A binder for this site on the bacterial ThiamineS protein faced a problem of mixed chemistry. Aromatic rings and small nonpolar side chains, which favor burial, lay beside lysine, arginine and asparagine, which need polar partners or access to water. The binder, a nanobody of 118 residues, had to accommodate both.

Target sequence: MKIEVKLFANFREFLPPESNGYSVFLDVETGTTIGRVLEILKIPESIPMLTLVNGIHRKFQDTMQAGDVLSLFPPVAGG

Starting nanobody: QVKLEESGGGLVQAGGSLRLSCAASGSTSILYSVGWFRQAPGKEREFVADILWADDETYYADSVKGRFTIYRDNYKNTVYLQMNSLKPEDTAVYYCNADDKGGTESYWGQGTQVTVSS

Computed backbone of the complex, before any changes:
Amino acid sequence: MKIEVKLFANFREFLPPESNGYSVFLDVETGTTIGRVLEILKIPESIPMLTLVNGIHRKFQDTMQAGDVLSLFPPVAGG
Amino acid sequence: QVKLEESGGGLVQAGGSLRLSCAASGSTSILYSVGWFRQAPGKEREFVADILWADDETYYADSVKGRFTIYRDNYKNTVYLQMNSLKPEDTAVYYCNADDKGGTESYWGQGTQVTVSS
Repeated sequence: MKIEVKLFANFREFLPPESNGYSVFLDVETGTTIGRVLEILKIPESIPMLTLVNGIHRKFQDTMQAGDVLSLFPPVAGG
Repeated sequence: QVKLEESGGGLVQAGGSLRLSCAASGSTSILYSVGWFRQAPGKEREFVADILWADDETYYADSVKGRFTIYRDNYKNTVYLQMNSLKPEDTAVYYCNADDKGGTESYWGQGTQVTVSS
């Protein structure tokens, strides 16, 4: 199944070379979790982040669906 | 709901400078970031720089660090890209880009050509 991953701010450095320079499309197996996507992109789970799927906050153990857009942001500090 | 208007592109000799402008209008309070991408002929679009709307933190591609500076004018809702020490490999169409806080909406300008001659 195909998903899109958008990386913002300090996460932009994790865009792979095959990306379009803005986001990356991944072919992943059905049942793939957000945490597995982070592993594929070599993004450490230790980096503070917000993970949104289609604009809605999700957890690392939540599964992706075909056509989903996963967005990674740094947490808002001080607001 | 957000409109981006770019200006400032042109022809410059290697080693020269240009300043690009991106004026943002509309519901700008929804924005997470405003920044710049570029695309050279026959190449993929690439990230150049952005500035976070809430705290003015800046991020740069390695290829432009130390040469380009992104900043904004709070009075005009305008983001500037100061490009110094320009090289022929900086030749590209430069696009202003803004993304909303939810990551669901992306706004793009029409692009402005920057050409660096040797």

Residues are numbered sequentially along each chain, not by an antibody scheme. All structures and binding effects here were model predictions rather than measurements, and experiments might show something different.

At the start, the nanobody's CDR1 loop met the target's Phe8, Phe73 and Pro74, while CDR2 reached Ala9, Asn10 and Arg12. CDR3 contacted the target's Lys6, Phe8, Tyr22 and Asn54, and framework aromatics lay against its Arg12, Gly21 and Tyr22. Every edit was made in the nanobody, on the best design so far.

## Mutant 1: position 99

The edit was Asp99 to Asn, in CDR3. The aspartate lay against the target's Phe8 and Tyr22 and hydrogen bonded to the tyrosine. In the prediction, the edit appeared to compromise binding, and the starting design was kept. No reliable pose emerged. An amide is a weaker hydrogen bond acceptor than a carboxylate, which may have mattered in this setting.

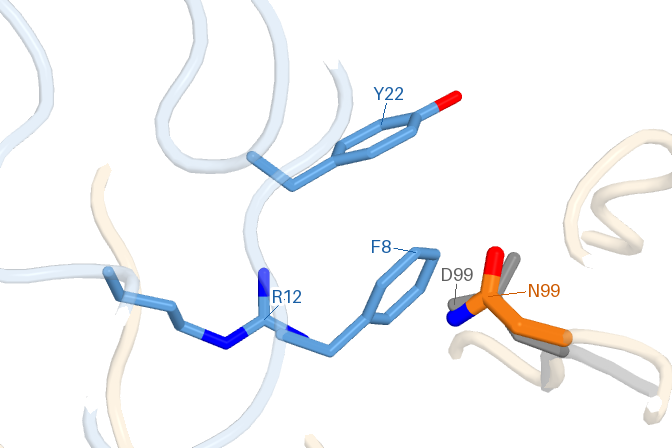
Asp99 to Asn near the target's Phe8, Arg12 and Tyr22, with the old side chain gray, the new one orange and target residues blue. In every panel, a dashed line is a polar contact in that particular model; the text follows the consensus of the predictions, so the two can differ.

## Mutant 2: position 59

Tyr59 to Ile replaced a CDR2 ring that rested on the target's Ala9 and Asn10. This variant lost predicted affinity and was dropped. Its placement was uncertain, but a short, branched side chain plausibly could not cover that loop as the flat tyrosine had.

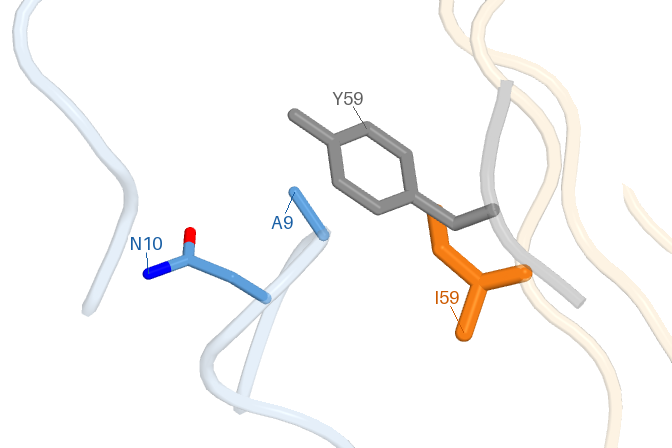
Tyr59 to Ile, with the target's Ala9 and Asn10.

## Mutant 3: position 32

Tyr32 to Phe removed a hydroxyl from the CDR1 ring that sat against the target's Phe8, Phe73 and Pro74. The edit left the nanobody a stronger predicted binder, and the mutant became the best design so far. Phenylalanine kept the same partners. These were nonpolar, so the hydroxyl had probably cost something to bury while earning little in return.

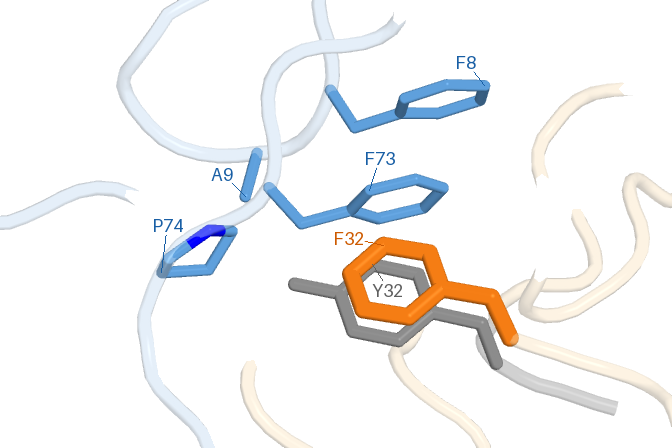
Tyr32 to Phe, with the target's Phe8, Ala9, Phe73 and Pro74.

## Mutant 4: positions 97, 103 and 104

Asn97 to Ser, Gly103 to Asp and Thr104 to Ser all lay in CDR3. Asn97 grazed the target's Tyr22, the Gly103 backbone hydrogen bonded to its Lys6, and Thr104 leaned on its Asn54. The complex was predicted to bind far less tightly than the best design so far, and the edits were discarded. The model settled on no dependable arrangement. Replacing glycine could have strained the backbone facing Lys6, although no edit could be blamed individually.

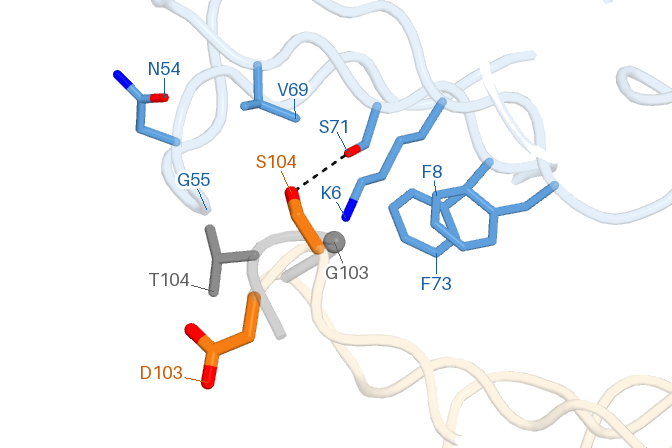
Gly103 to Asp and Thr104 to Ser, with target residues including Lys6, Phe8 and Asn54.

## Mutant 5: position 99

Asp99 to Ser shortened the residue that touched the target's Phe8 and hydrogen bonded to its Tyr22. By computation, this appeared to weaken binding, so aspartate stayed. The pose was unresolved; serine may have been too short to maintain those contacts.

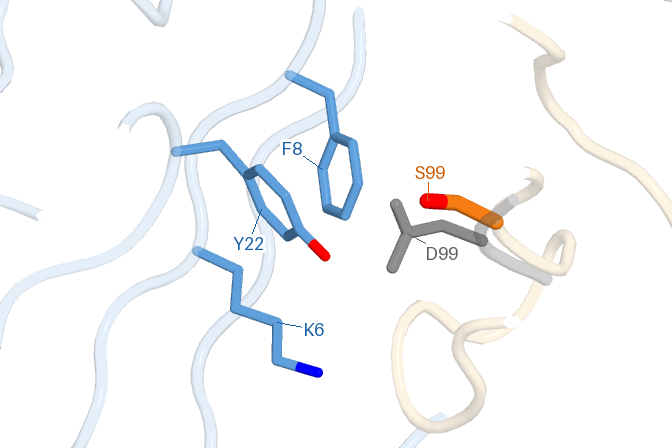
Asp99 to Ser, with the target's Lys6, Phe8 and Tyr22.

## Mutant 6: position 106

Ser106 to Lys replaced a CDR3 residue that hydrogen bonded to the target's Tyr22. The variant lost a great deal of predicted affinity and was set aside. It could not be docked with confidence. One possible reason was the added positive charge, facing a site that already carried Lys6 and Arg12.

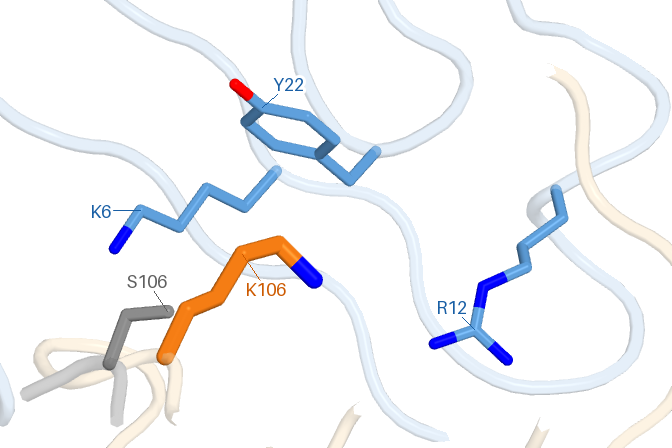
Ser106 to Lys, with the target's Lys6, Arg12 and Tyr22.

## Mutant 7: position 100

Asp100 to Trp altered a CDR3 residue that only brushed the target's Phe73. It left the nanobody a much weaker predicted binder and was not retained. No trustworthy pose resulted, and so light a contact did not explain the loss. The aspartate may have helped to shape its own loop.

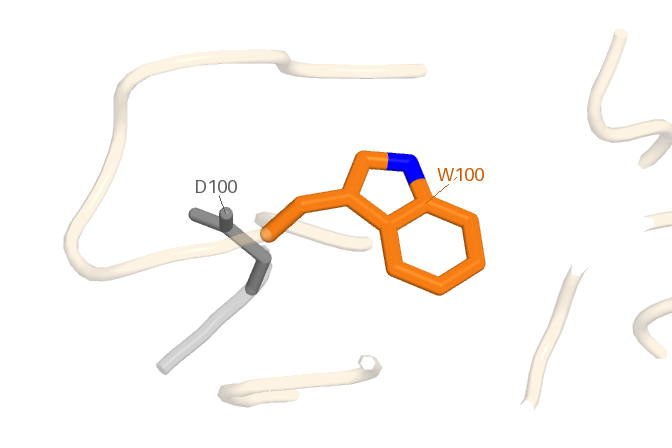
Asp100 to Trp, with no target residue close enough to be drawn.

## Mutant 8: positions 59, 97 and 100

Tyr59 to Glu was combined with Asn97 to Ser and Asp100 to Gly. Tyr59 covered the target's Ala9 and Asn10, while Asn97 and Asp100 lightly touched its Tyr22 and Phe73, respectively. The modelled complex bound far less tightly than the best design so far, which stood. The binding geometry was unclear. Losing the ring and loosening CDR3 with a glycine could both have contributed.

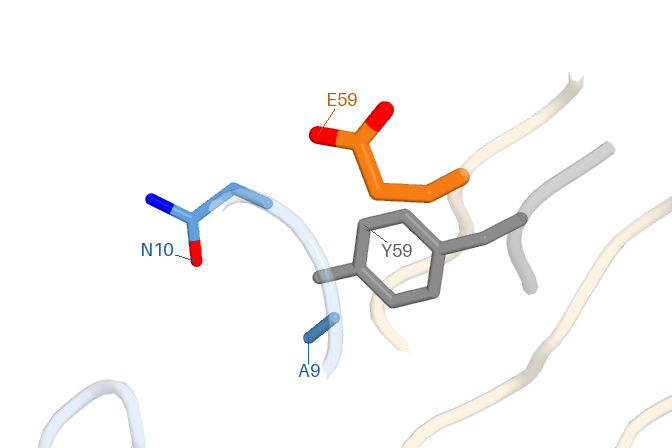
Tyr59 to Glu, with the target's Ala9 and Asn10.

## Mutant 9: positions 55, 99 and 102

The edits were Asp55 to Asn in CDR2, and Asp99 to Asn and Gly102 to Leu in CDR3. Asp55 skimmed the target's Val76, Asp99 contacted its Phe8 and Tyr22, and Gly102 made glancing contact with its Leu52, Gly55, Ser71 and Phe73. Together they appeared to boost predicted binding, and all three were carried forward.

Leu102 now nestled against the target's Leu52, and Asn55 still skimmed Val76. Asn99 kept Phe8 but lost the hydrogen bond to Tyr22. Elsewhere, the binder's Phe32 gained the target's Ala9, and its Trp108 lost Tyr22. Burial of the two leucines was a plausible benefit, though it was not isolated. Asp99 to Asn had fared worse alone, so either its effect depended on context or the other edits outweighed it.

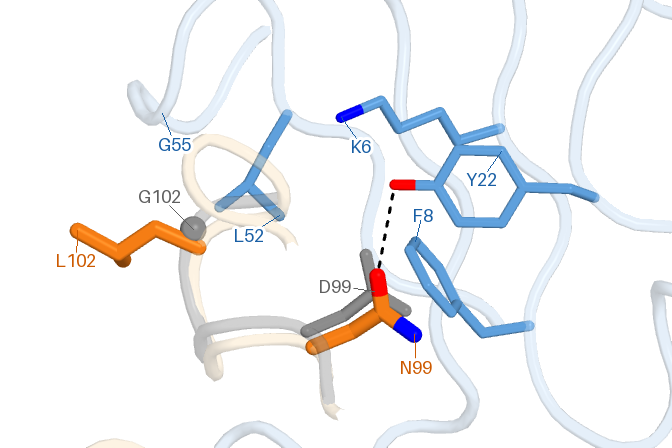
Asp99 to Asn and Gly102 to Leu, with the target's Lys6, Phe8, Tyr22, Leu52 and Gly55.

## Mutant 10: position 106

Ser106 to Gln lengthened the side chain that had hydrogen bonded to the target's Tyr22 at the start. The variant gained predicted affinity and became the best design so far. Gln106 touched Tyr22 only lightly, while the binder's framework Phe47 came to rest against that ring. A small repacking around Tyr22 may have been responsible. The contrast with lysine suggested that charge was more troublesome here than length, although the backgrounds differed.

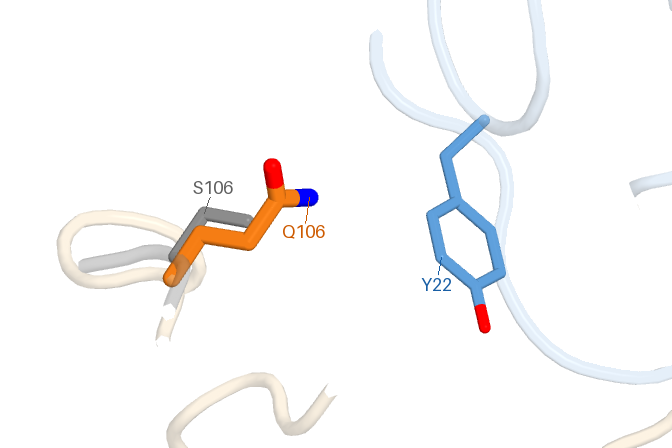
Ser106 to Gln, with the target's Tyr22.

## Mutant 11: position 32

Phe32 to His changed the ring seated among the target's Phe8, Ala9, Phe73 and Pro74. This left the nanobody a weaker predicted binder, so phenylalanine remained. Histidine held the two target phenylalanines but lost Ala9 and Pro74. A smaller, more polar ring probably suited the nonpolar patch less well.

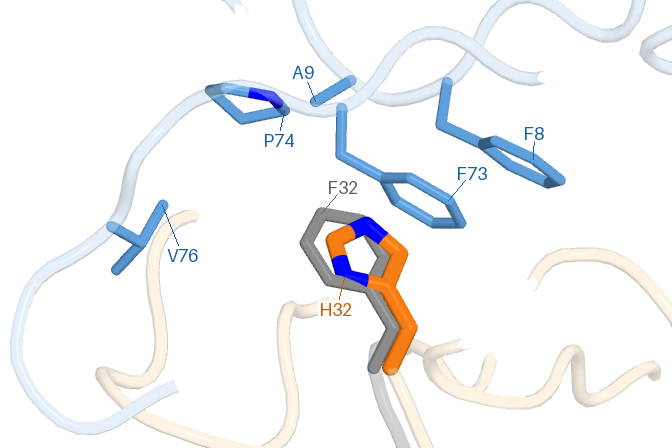
Phe32 to His, with the target's Phe8, Ala9, Phe73, Pro74 and Val76.

## Mutant 12: position 55

Asn55 to Met altered a CDR2 residue in marginal contact with the target's Val76. The complex was computed to bind less tightly than the best design so far, and asparagine was kept. Methionine reached both Val76 and Ala77, but only faintly. These contacts did not account for the loss; perhaps the nonpolar side chain remained mostly exposed to water.

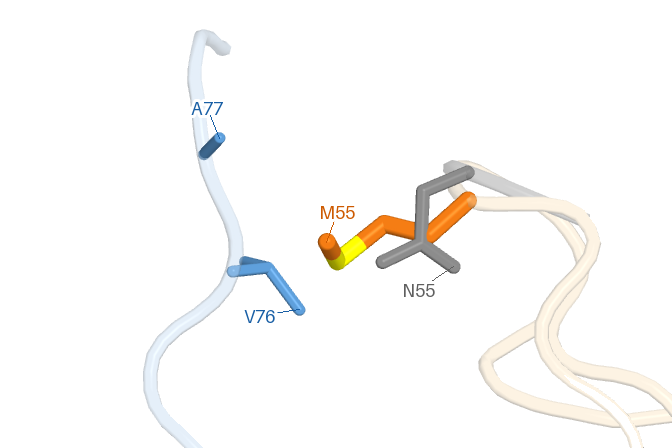
Asn55 to Met, with the target's Val76 and Ala77.

## Mutant 13: positions 52, 59 and 102

The binder received Leu52 to Ile, Tyr59 to Asp and Leu102 to Pro. Its Leu52, in CDR2, pressed on the target's Ala9, Tyr59 on Ala9 and Asn10, and Leu102 on the target's own Leu52. The combination appeared to compromise predicted binding severely and was dropped. No convincing complex was modelled. Several packing residues changed at once, and proline could also have distorted CDR3.

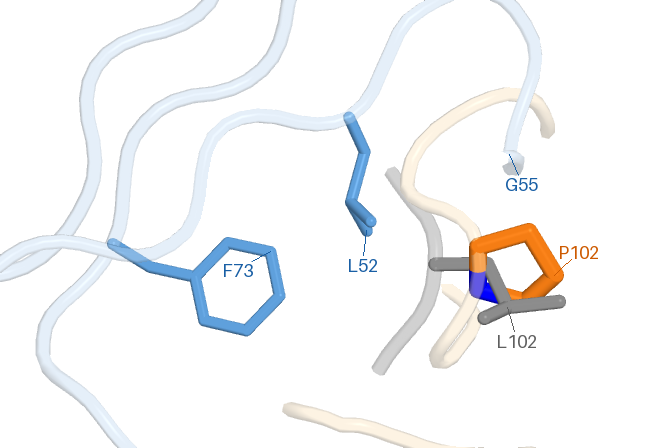
Leu102 to Pro, with the target's Leu52, Gly55 and Phe73.

## Mutant 14: positions 55, 59 and 102

This mutant joined Asn55 to Leu, Tyr59 to Phe and Leu102 to Ser. The old residues respectively grazed the target's Val76, covered its Ala9 and Asn10, and met its Leu52. The variant lost much predicted affinity and was not kept. Its pose was uncertain. Serine presumably gave up the leucine contact, but the grouped edits left open whether Tyr59 needed its hydroxyl.

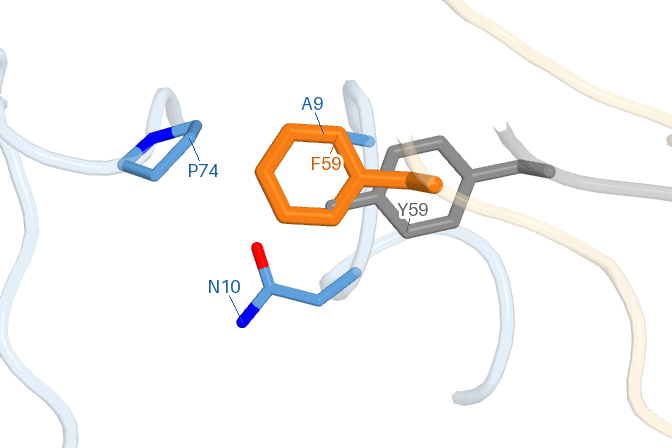
Tyr59 to Phe, with the target's Ala9, Asn10 and Pro74.

## Mutant 15: positions 32, 59 and 103

Phe32 to Met, Tyr59 to Ser and Gly103 to Phe involved all three loops. Phe32 occupied the patch around the target's Phe8 and Phe73, Tyr59 lay over its Ala9 and Asn10, and Gly103 hydrogen bonded to its Lys6. The edits left the nanobody a far weaker predicted binder and were discarded. The model could not place it reliably. Removing two interface rings or crowding the glycine position could each have been costly.

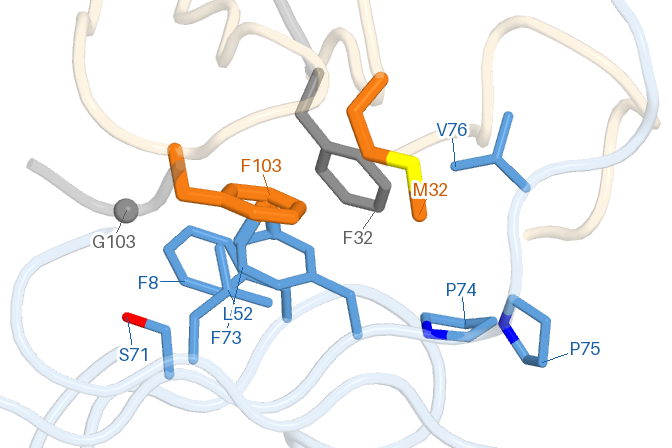
Phe32 to Met and Gly103 to Phe, with target residues including Phe8, Leu52, Phe73 and Pro74.

## Mutant 16: position 32

Phe32 to Ser removed the ring contacting the target's Phe8, Ala9, Phe73 and Pro74. The complex was expected to bind far less tightly than the best design so far, so Phe32 stayed. No credible pose was found. Serine probably left the patch uncovered, consistent with the milder loss for histidine, which still offered a ring.

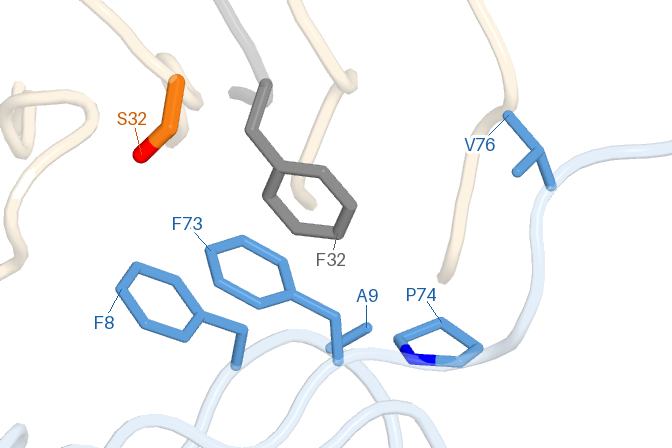
Phe32 to Ser, with the target's Phe8, Ala9, Phe73, Pro74 and Val76.

## Mutant 17: positions 52, 59 and 100

The binder's edits were Leu52 to Phe, Tyr59 to Arg and Asp100 to Thr. The first two old residues shared the target's Ala9, Tyr59 also met its Asn10, and Asp100 brushed its Phe73. In the model, the set appeared to impair binding greatly, and it was abandoned. The pose was undetermined. Crowding at Ala9 and repulsion from the target's Arg12 were possible causes that could not be separated.

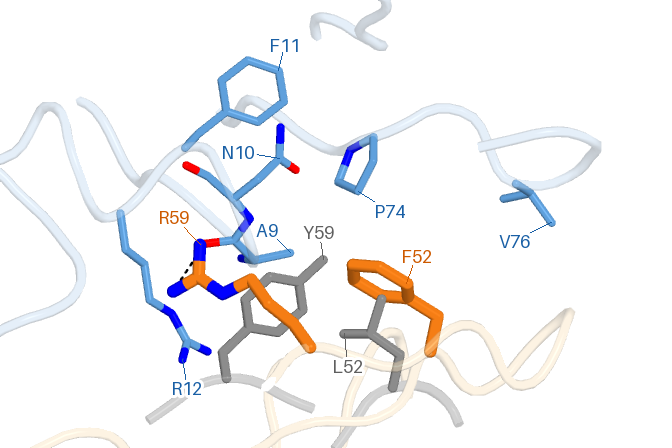
Leu52 to Phe and Tyr59 to Arg, with target residues including Ala9, Asn10 and Arg12.

## Mutant 18: position 59

Tyr59 to Trp enlarged the ring lying on the target's Ala9 and Asn10. The variant suffered a large loss of predicted affinity, and tyrosine was retained. No well-defined complex emerged. Taken with the isoleucine result, this suggested that tyrosine's particular shape mattered, and that being aromatic or hydrophobic was not enough.

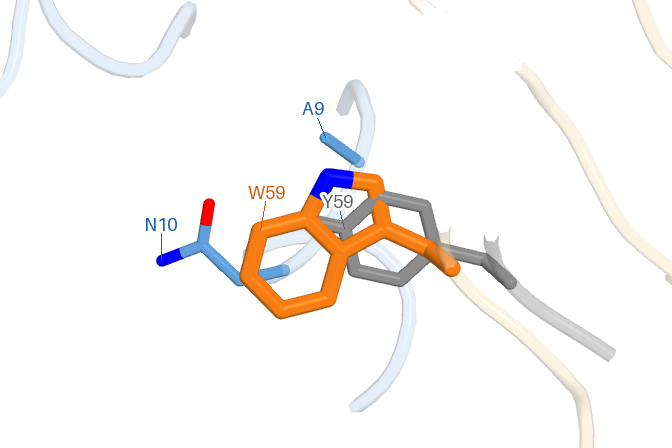
Tyr59 to Trp, with the target's Ala9 and Asn10.

## The resulting design

The best design overall was mutant 10, carrying Tyr32 to Phe, Asp55 to Asn, Asp99 to Asn, Gly102 to Leu and Ser106 to Gln. It was predicted to bind far better than the start, with a confidently modelled interface. In that model, Asn99 touched both the target's Phe8 and Tyr22, and the binder's Asp50, initially in a salt bridge with the target's Arg12, hydrogen bonded to Tyr22 instead.

Final nanobody: QVKLEESGGGLVQAGGSLRLSCAASGSTSILFSVGWFRQAPGKEREFVADILWANDETYYADSVKGRFTIYRDNYKNTVYLQMNSLKPEDTAVYYCNANDKLGTEQYWGQGTQVTVSS

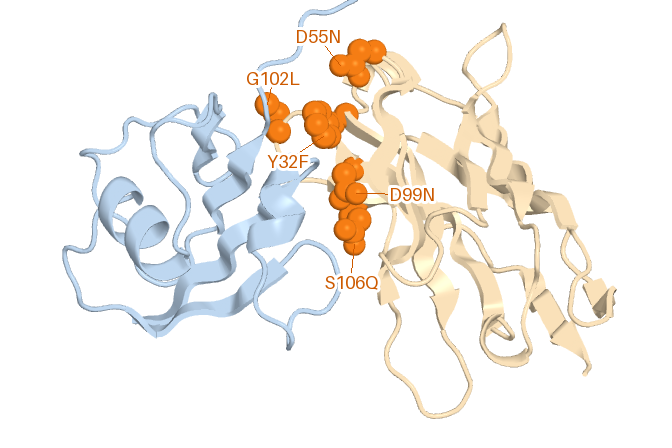
The whole final complex, with the target pale blue, the binder pale orange and side chains that differ from the start as orange spheres.

## What the target asked of a binder

The predictions favored a nonpolar ring at binder position 32, with phenylalanine covering the target's Phe8, Ala9, Phe73 and Pro74. They favored tyrosine at 59 over the target's Ala9 and Asn10, beside the binder's Leu52. In CDR3, the best design paired Leu102 with the target's Leu52 and kept Gly103 for a backbone hydrogen bond to Lys6, though neither position was tested alone. The target's Tyr22 was surrounded by the binder's Phe37, Phe47, Asp50 and Asn99, with neutral glutamine preferred nearby at 106.

The predictions disfavored small or polar residues at 32, isoleucine or tryptophan at 59, serine at 99 and lysine at 106. They also disfavored methionine at 55 and tryptophan at 100, where the original side chains hardly reached the target. Hydrophobic side chains seemed most useful where a matching nonpolar surface was there to bury them.